Scientist: A tyrosine on one of the target's helices sits amid several binder side chains. The target is a putative adenylate kinase from a Thermoplasmata archaeon, and the minibinder has 81 residues.

Target: MIAITGTPGTGKTSVLWYLSLFFKNVIDINRIALRHFVLEYDQERGSYVIDIDELSKYISDKLPKDSILVGHLSHLLGICEKVIVLRTHPTELKKRLKRKGWSKKKIHENLEAEAMAVITYEALEFTKDVFEIDTTGKHPRETFYEVLKVLRESPEEYRAPKYDWSEAILEWY

Starting binder: LRGMTDAELIAYFVRELAKVETEEQALEIVKQILDWLTPGNFARFLIAFARYAIAEGDIEGGKRKIKLARRLFLEEFARRQ

The two are predicted to dock like this:
């Protein structure tokens, strides 16, 4: 299985939409998680806590091995041999997240996570086949073509770690 | 280190990296981080260290140590693979 993941606002929804036009087994992990695998609601963070182990077992038992899993939890399932991380420079990501109506605290936490590449480091725990695609300033169709290239070729120029925006955190305070 | 939660370990390592004066000392901290924390929690440790460096008013020192710790982590992580 292959995961397409990234911080909220990095363009996963658009990639899911484009891939679904051409591939049979493109799976919205967030939708499945929220329907059947919620443990509780974290009031402080404004988010649902998901049973990752049960979700992973369900996906592994029920879905074809050639499935493409899309969602910000996909890399944590521990069942993907290739992980594609969508990245967005924190300056642009901030603009995207403001449109979601999130609190300043929730936006800030996601910007810190993107600046320090939390998802990329999480993915490296499970496989060395981790690739990063920069979505900054790109039309979603351009991102989709890069996703296709990585799905097909695993090109070394995309291999993580590729983007380090960690200094951006120190400029915000 | 025994019996500490991830949050306690992150706080401990932030203080330990703050004391570092040499690359050799930084590598020893990074090796301990690899022994006790996941790669995802290393990234969260970097967030916590950035906040610490800002609170101390040492922005340039913080940048240098974050860059150093990240490089040493990725090198040591690859070596252990």
């Amino acid at each position: 299985m292959i995961a397409i993941t990234g911080t909220p606002g990095t363009g996963k929804t658009s990639v899911l939409w484009y891939l679904s036009l051409f591939f049979k087994n493109v799976i919205d992990i967030n939708r499945i998680a929220l329907r059947h695998f919620v443990l509780e609601y974290d009031q402080e963070r404004g988010s649902y806590v998901i049973d990752i182990d049960e979700l992973s077992k369900y996906i592994s038992d029920k879905l074809p091995k050639d499935s493409i899993l899309v969602g910000h939890l996909s890399h944590l399932l521990g069942i993907c041999e290739k992980v594609i991380v969508l990245r967005t420079h924190p300056t642009e990501l901030k603009k995207r997240l403001k449109r979601k109506g999130w609190s300043k605290k929730k936006i800030h936490e996601n910007l810190e996570a993107e600046a320090m590449a939390v998802i990329t480091y999480e993915a490296l725990e499970f496989t060395k086949d981790v690739f990063e695609i920069d979505t900054t300033g790109k039309h979603p169709r351009e991102t989709f073509y890069e996703v296709l290239k990585v799905l097909r070729e695993s090109p070394e120029e995309y291999r993580a770690p590729k983007y380090d925006w960690s200094e951006a955190i120190l400029e915000w305070y | 280190l025994r019996g500490m939660t991830d949050a306690e370990l992150i706080a401990y390592f932030v203080r330990e990296l703050a004391k570092v004066e040499t690359e050799e000392q930084a590598l020893e901290i990074v090796k301990q981080i690899l022994d006790w924390l996941t790669p995802g929690n290393f990234a969260r440790f970097l967030i916590a260290f950035a906040r610490y460096a800002i609170a101390e008013g040492d922005i340039e020192g913080g940048k240098r140590k974050i860059k150093l710790a990240r490089r040493l982590f990725l090198e040591e992580f690859a070596r252990r693979q």

Colleague: That tyrosine is Y121, and the binder faces the site with helices 3 and 4. Every structure and binding outcome here is computed, not measured.

Scientist: What do L74R and F77E in the binder do to predicted affinity?

Colleague: It falls sharply, and no reliable complex emerges. Originally L74 rests against target Y121 and P161, and F77 against L124. Both substitutions put charge on this oily patch, which may be the trouble.

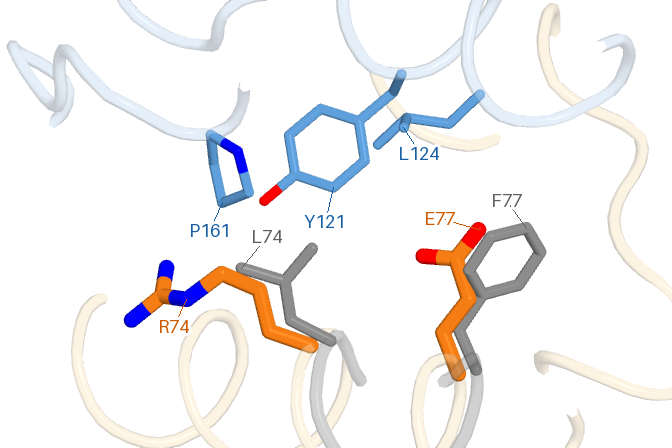
L74R and F77E overlaid on the earlier pose near Y121, L124 and P161, with old side chains gray, new ones orange and target residues blue. Each close-up shows one of several predicted models, with close polar atoms joined by dashes; the discussion ignores those that don't recur across predictions.

Scientist: Is G62K with F73L an upgrade?

Colleague: No, a large predicted downgrade, with placement uncertain. G62 only grazes target L170, and F73 leans on Y121. Lysine might crowd the first spot, or leucine underfill the second.

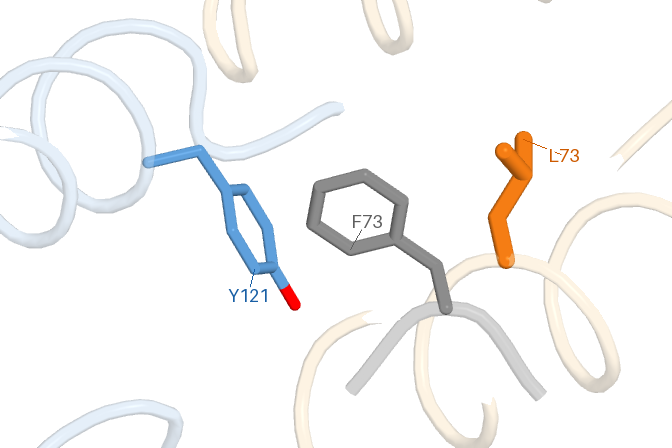
F73L beside target Y121.

Scientist: Would I regret ordering A43L with R44L?

Colleague: Probably; predicted binding gets far worse, with no dependable pose. A43 nestles against target V118 and Y121, where leucine may not fit. R44L also removes a salt bridge to target E122.

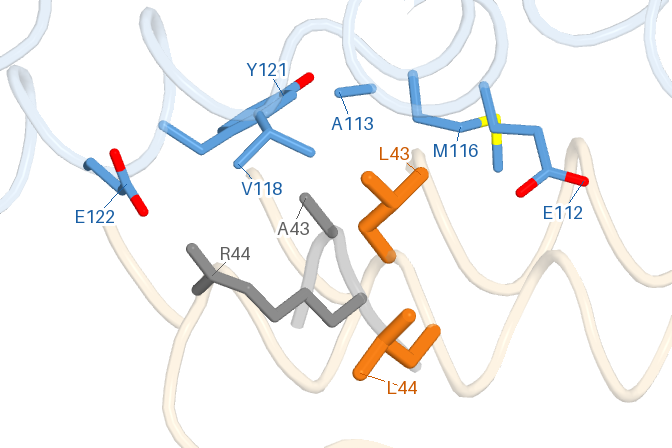
A43L and R44L near target V118, Y121 and E122.

Scientist: How would F42L with I47S change engagement?

Colleague: Modelled engagement weakens greatly, leaving the docking unclear. F42 touches target Y121, while I47 covers E112 and M116. Both replacements are smaller and serine is polar, so nonpolar contact is probably lost.

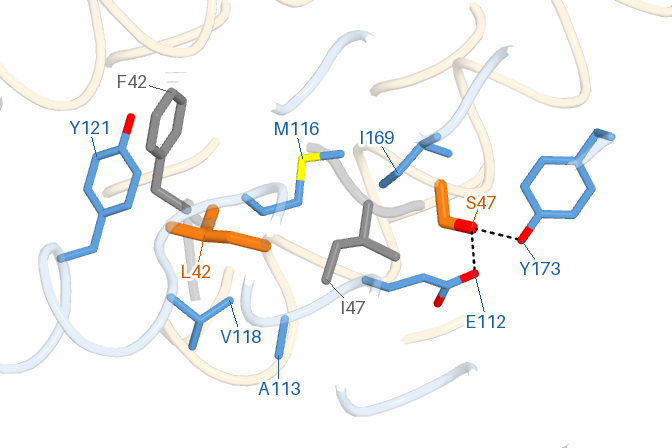
F42L and I47S near target E112, M116 and Y121.

Scientist: What follows from L46Y with R51G?

Colleague: Decline, a steep predicted one, without a credible pose. L46 lies against target M116, where tyrosine may be too bulky. Glycine gives up R51's salt bridge to target E112 and tends to loosen helices.

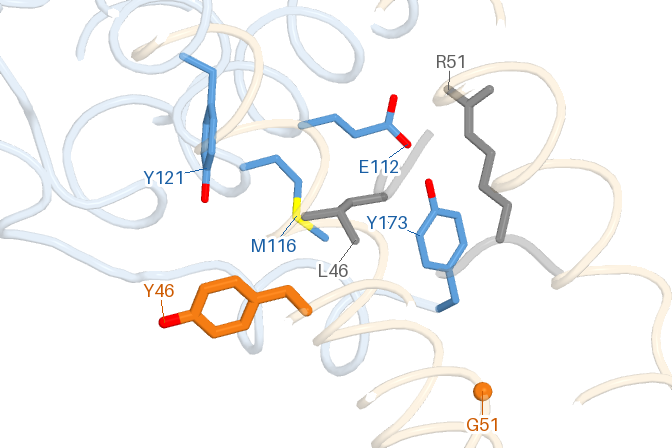
L46Y and R51G overlaid on the earlier pose near target E112 and M116.

Scientist: Would K63E with K67E make binding worse or better?

Colleague: Worse, in the prediction. Like K63, E63 touches target L170, and it adds a hydrogen bond to S166, but it sits near the similarly charged E167. Position 67 loses its faint contact with E167. Repulsion plausibly outweighs the new bond.

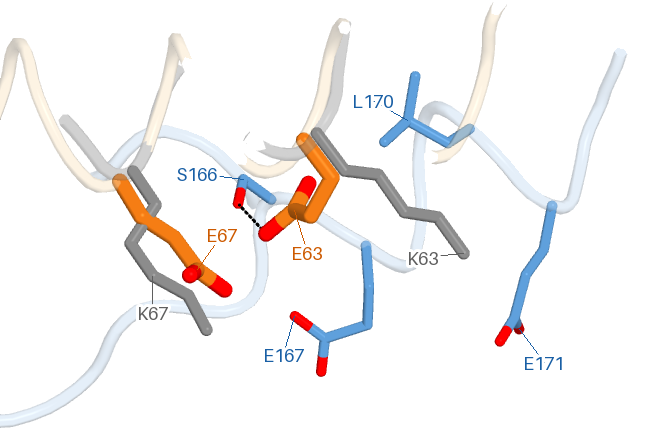
K63E and K67E near target S166, E167 and L170.

Scientist: What happens to affinity with R64K and R70L?

Colleague: Predicted affinity holds about steady. Position 64 has no lasting target contact either way. R70 hydrogen-bonds to target Y121 and forms a salt bridge with D164, whereas leucine merely brushes them. New contacts, from binder I47 to target I169 and binder I66 to target L170, may compensate. The starting design remains the current lead.

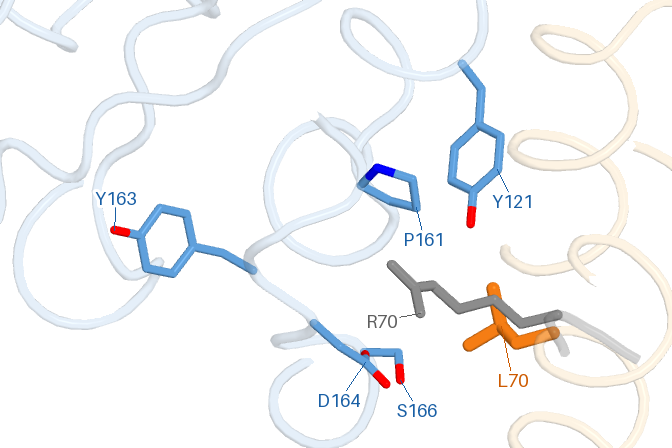
R70L near target Y121, D164 and S166.

Scientist: Is I47V with F77T an upgrade?

Colleague: No, a predicted downgrade. V47 still reaches target E112 and M116, but T77 lets go of L124, and binder L74 slips off Y121. Binder T38 and G40 gain hydrogen bonds to target E125, apparently too little to offset the lost packing.

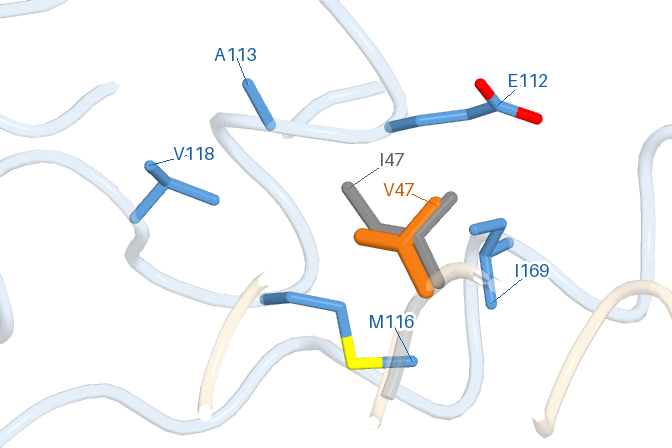
I47V near target E112 and M116.

Scientist: Would I regret ordering R44V with K67E?

Colleague: Probably; expected binding drops heavily, and the binder has no convincing placement. Valine cannot keep R44's bridge to target E122, and E67 puts an acid near target E167. Both plausibly suit this acidic surface poorly.

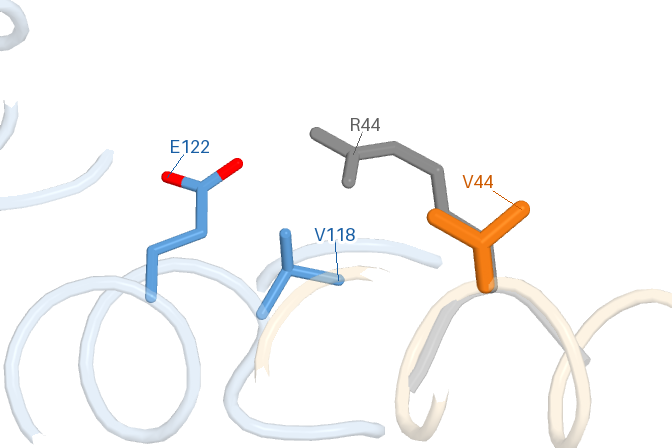
R44V near target V118 and E122.

Scientist: How would I54M with L74F alter engagement?

Colleague: It weakens greatly in the model, and the pose becomes doubtful. I54 touches target L170 and Y173, and L74 touches Y121 and P161. Both replacements remain hydrophobic, so shape may matter, but the contacts don't settle it.

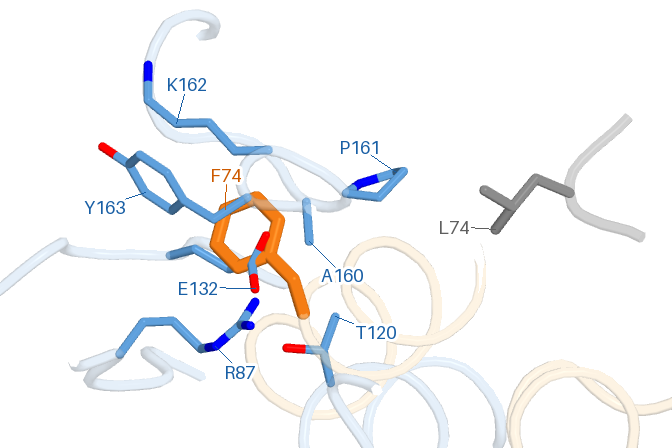
L74F overlaid on the earlier pose near target P161 and Y163.

Scientist: A verdict on L74F with F77L?

Colleague: Decline, as predicted. F74 keeps target Y121 and P161 and adds L124, so the ring can be accommodated. But L77 hardly reaches L124, and losing the larger side chain there may be the cost. Binder R70 gains a hydrogen bond to target Y163's backbone, without rescuing the pair.

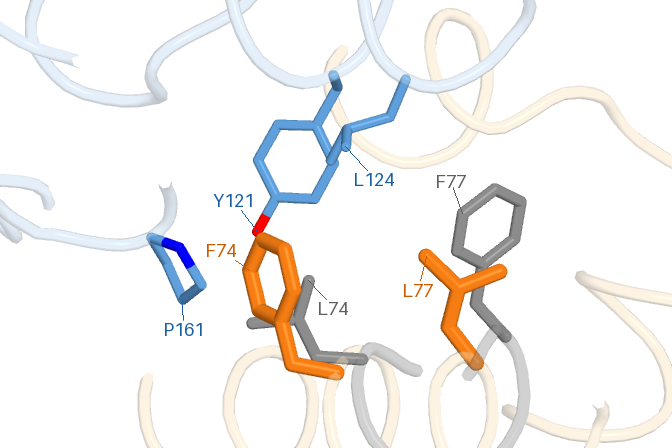
L74F and F77L near target Y121, L124 and P161.

Scientist: Would T5S with A69I make binding worse or better?

Colleague: Better, by prediction, and this becomes the current lead. Neither position, in a loop and helix 4 respectively, steadily contacts the target before or after. Binder I66 gains target L170, but it also did in the neutral R64K and R70L trial, so contacts leave the improvement unexplained.

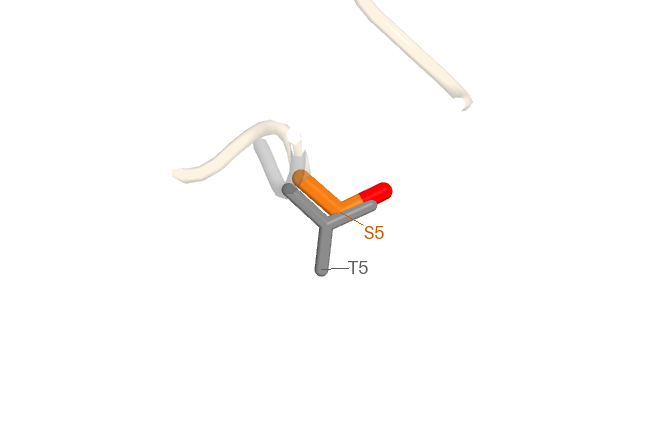
T5S, with no target residue close enough to draw.

Scientist: On that design, what do I54R and L74D do to affinity?

Colleague: Predicted affinity rises, and both join the current lead. R54 gives up target L170, stays against Y173 and hydrogen-bonds to its backbone. D74 keeps target P161 and trades packing against Y121 for a hydrogen bond to it. Binder R51 also gains Y173, while T38 and G40 bond to target E125. Well-placed polar groups seem to suit these spots, though neither substitution can take sole credit.

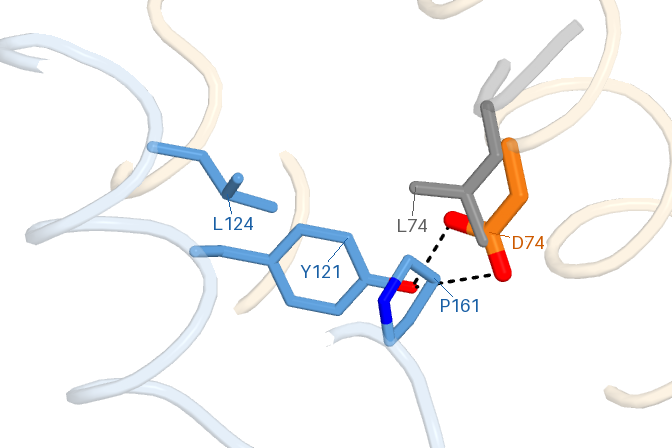
L74D near target Y121, L124 and P161.

Scientist: Is I59W with K63W an upgrade?

Colleague: No, more of a predicted sidegrade, so the current lead stays. Both original residues touch target L170. W59 moves to Y173, while W63 keeps L170 and adds E167. This edge seems to tolerate bulk without rewarding it.

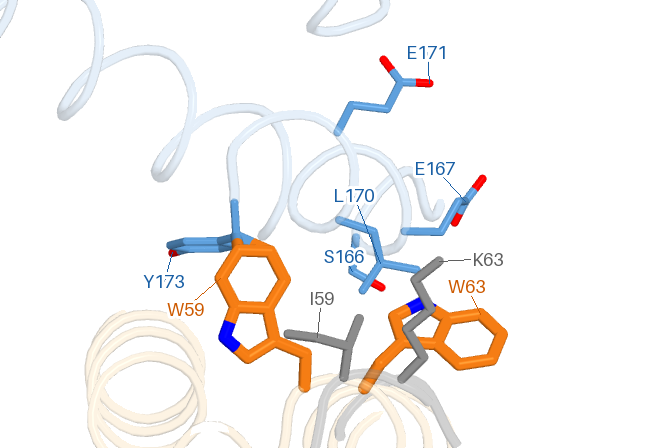
I59W and K63W near target E167, L170 and Y173.

Scientist: Would I regret ordering A43V with D74W?

Colleague: Probably; predicted binding gets far worse, and no trustworthy pose remains. Valine may crowd target V118 and Y121 where A43 fits, and tryptophan replaces D74's hydrogen-bonding carboxylate with a bulky ring beside Y121 and P161.

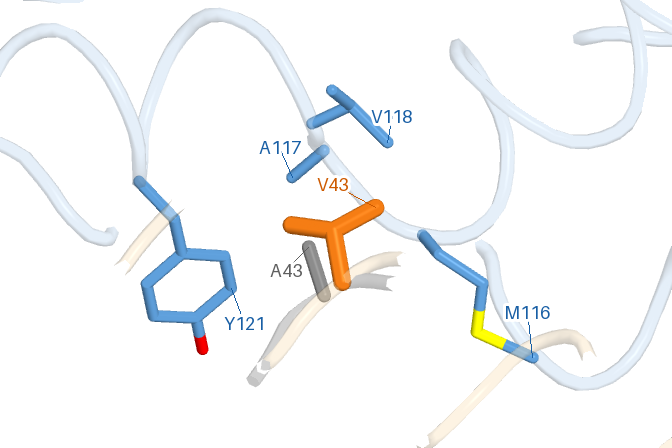
A43V overlaid on the earlier pose near target V118 and Y121.

Scientist: Which design comes out best overall?

Colleague: The one carrying T5S, A69I, I54R and L74D. It is predicted to bind far better than the start, with a confidently modelled interface.

Final binder: LRGMSDAELIAYFVRELAKVETEEQALEIVKQILDWLTPGNFARFLIAFARYARAEGDIEGGKRKIKLIRRLFDEEFARRQ

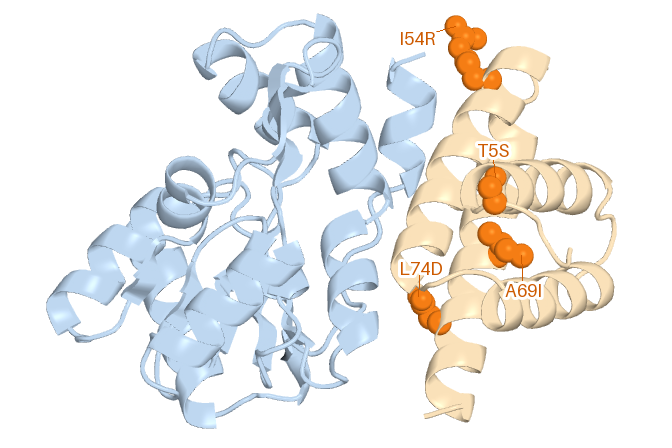
The final complex, with the target pale blue, the binder pale orange and changed side chains as orange spheres.

Scientist: So what does this target want?

Colleague: The predictions favor surrounding target Y121 with binder P39, F42, a small A43 and F73, plus hydrogen bonds from D74 and R70, though R70 appears replaceable. They favor aliphatic L46, I47 and I66 against target M116, and aromatic F77 against L124. Around that core, binder R44, R51 and K67 pair with target E122, E112 and E167, while R54 holds Y173, and T38 and G40 bond to E125.

Because substitutions come in pairs, individual preferences remain inferences. Still, the predictions argue against enlarging binder position 43, shrinking the hydrophobic side chains at 42, 47, 73 and 77, removing the arginines at 44 and 51, or placing acids near target E167.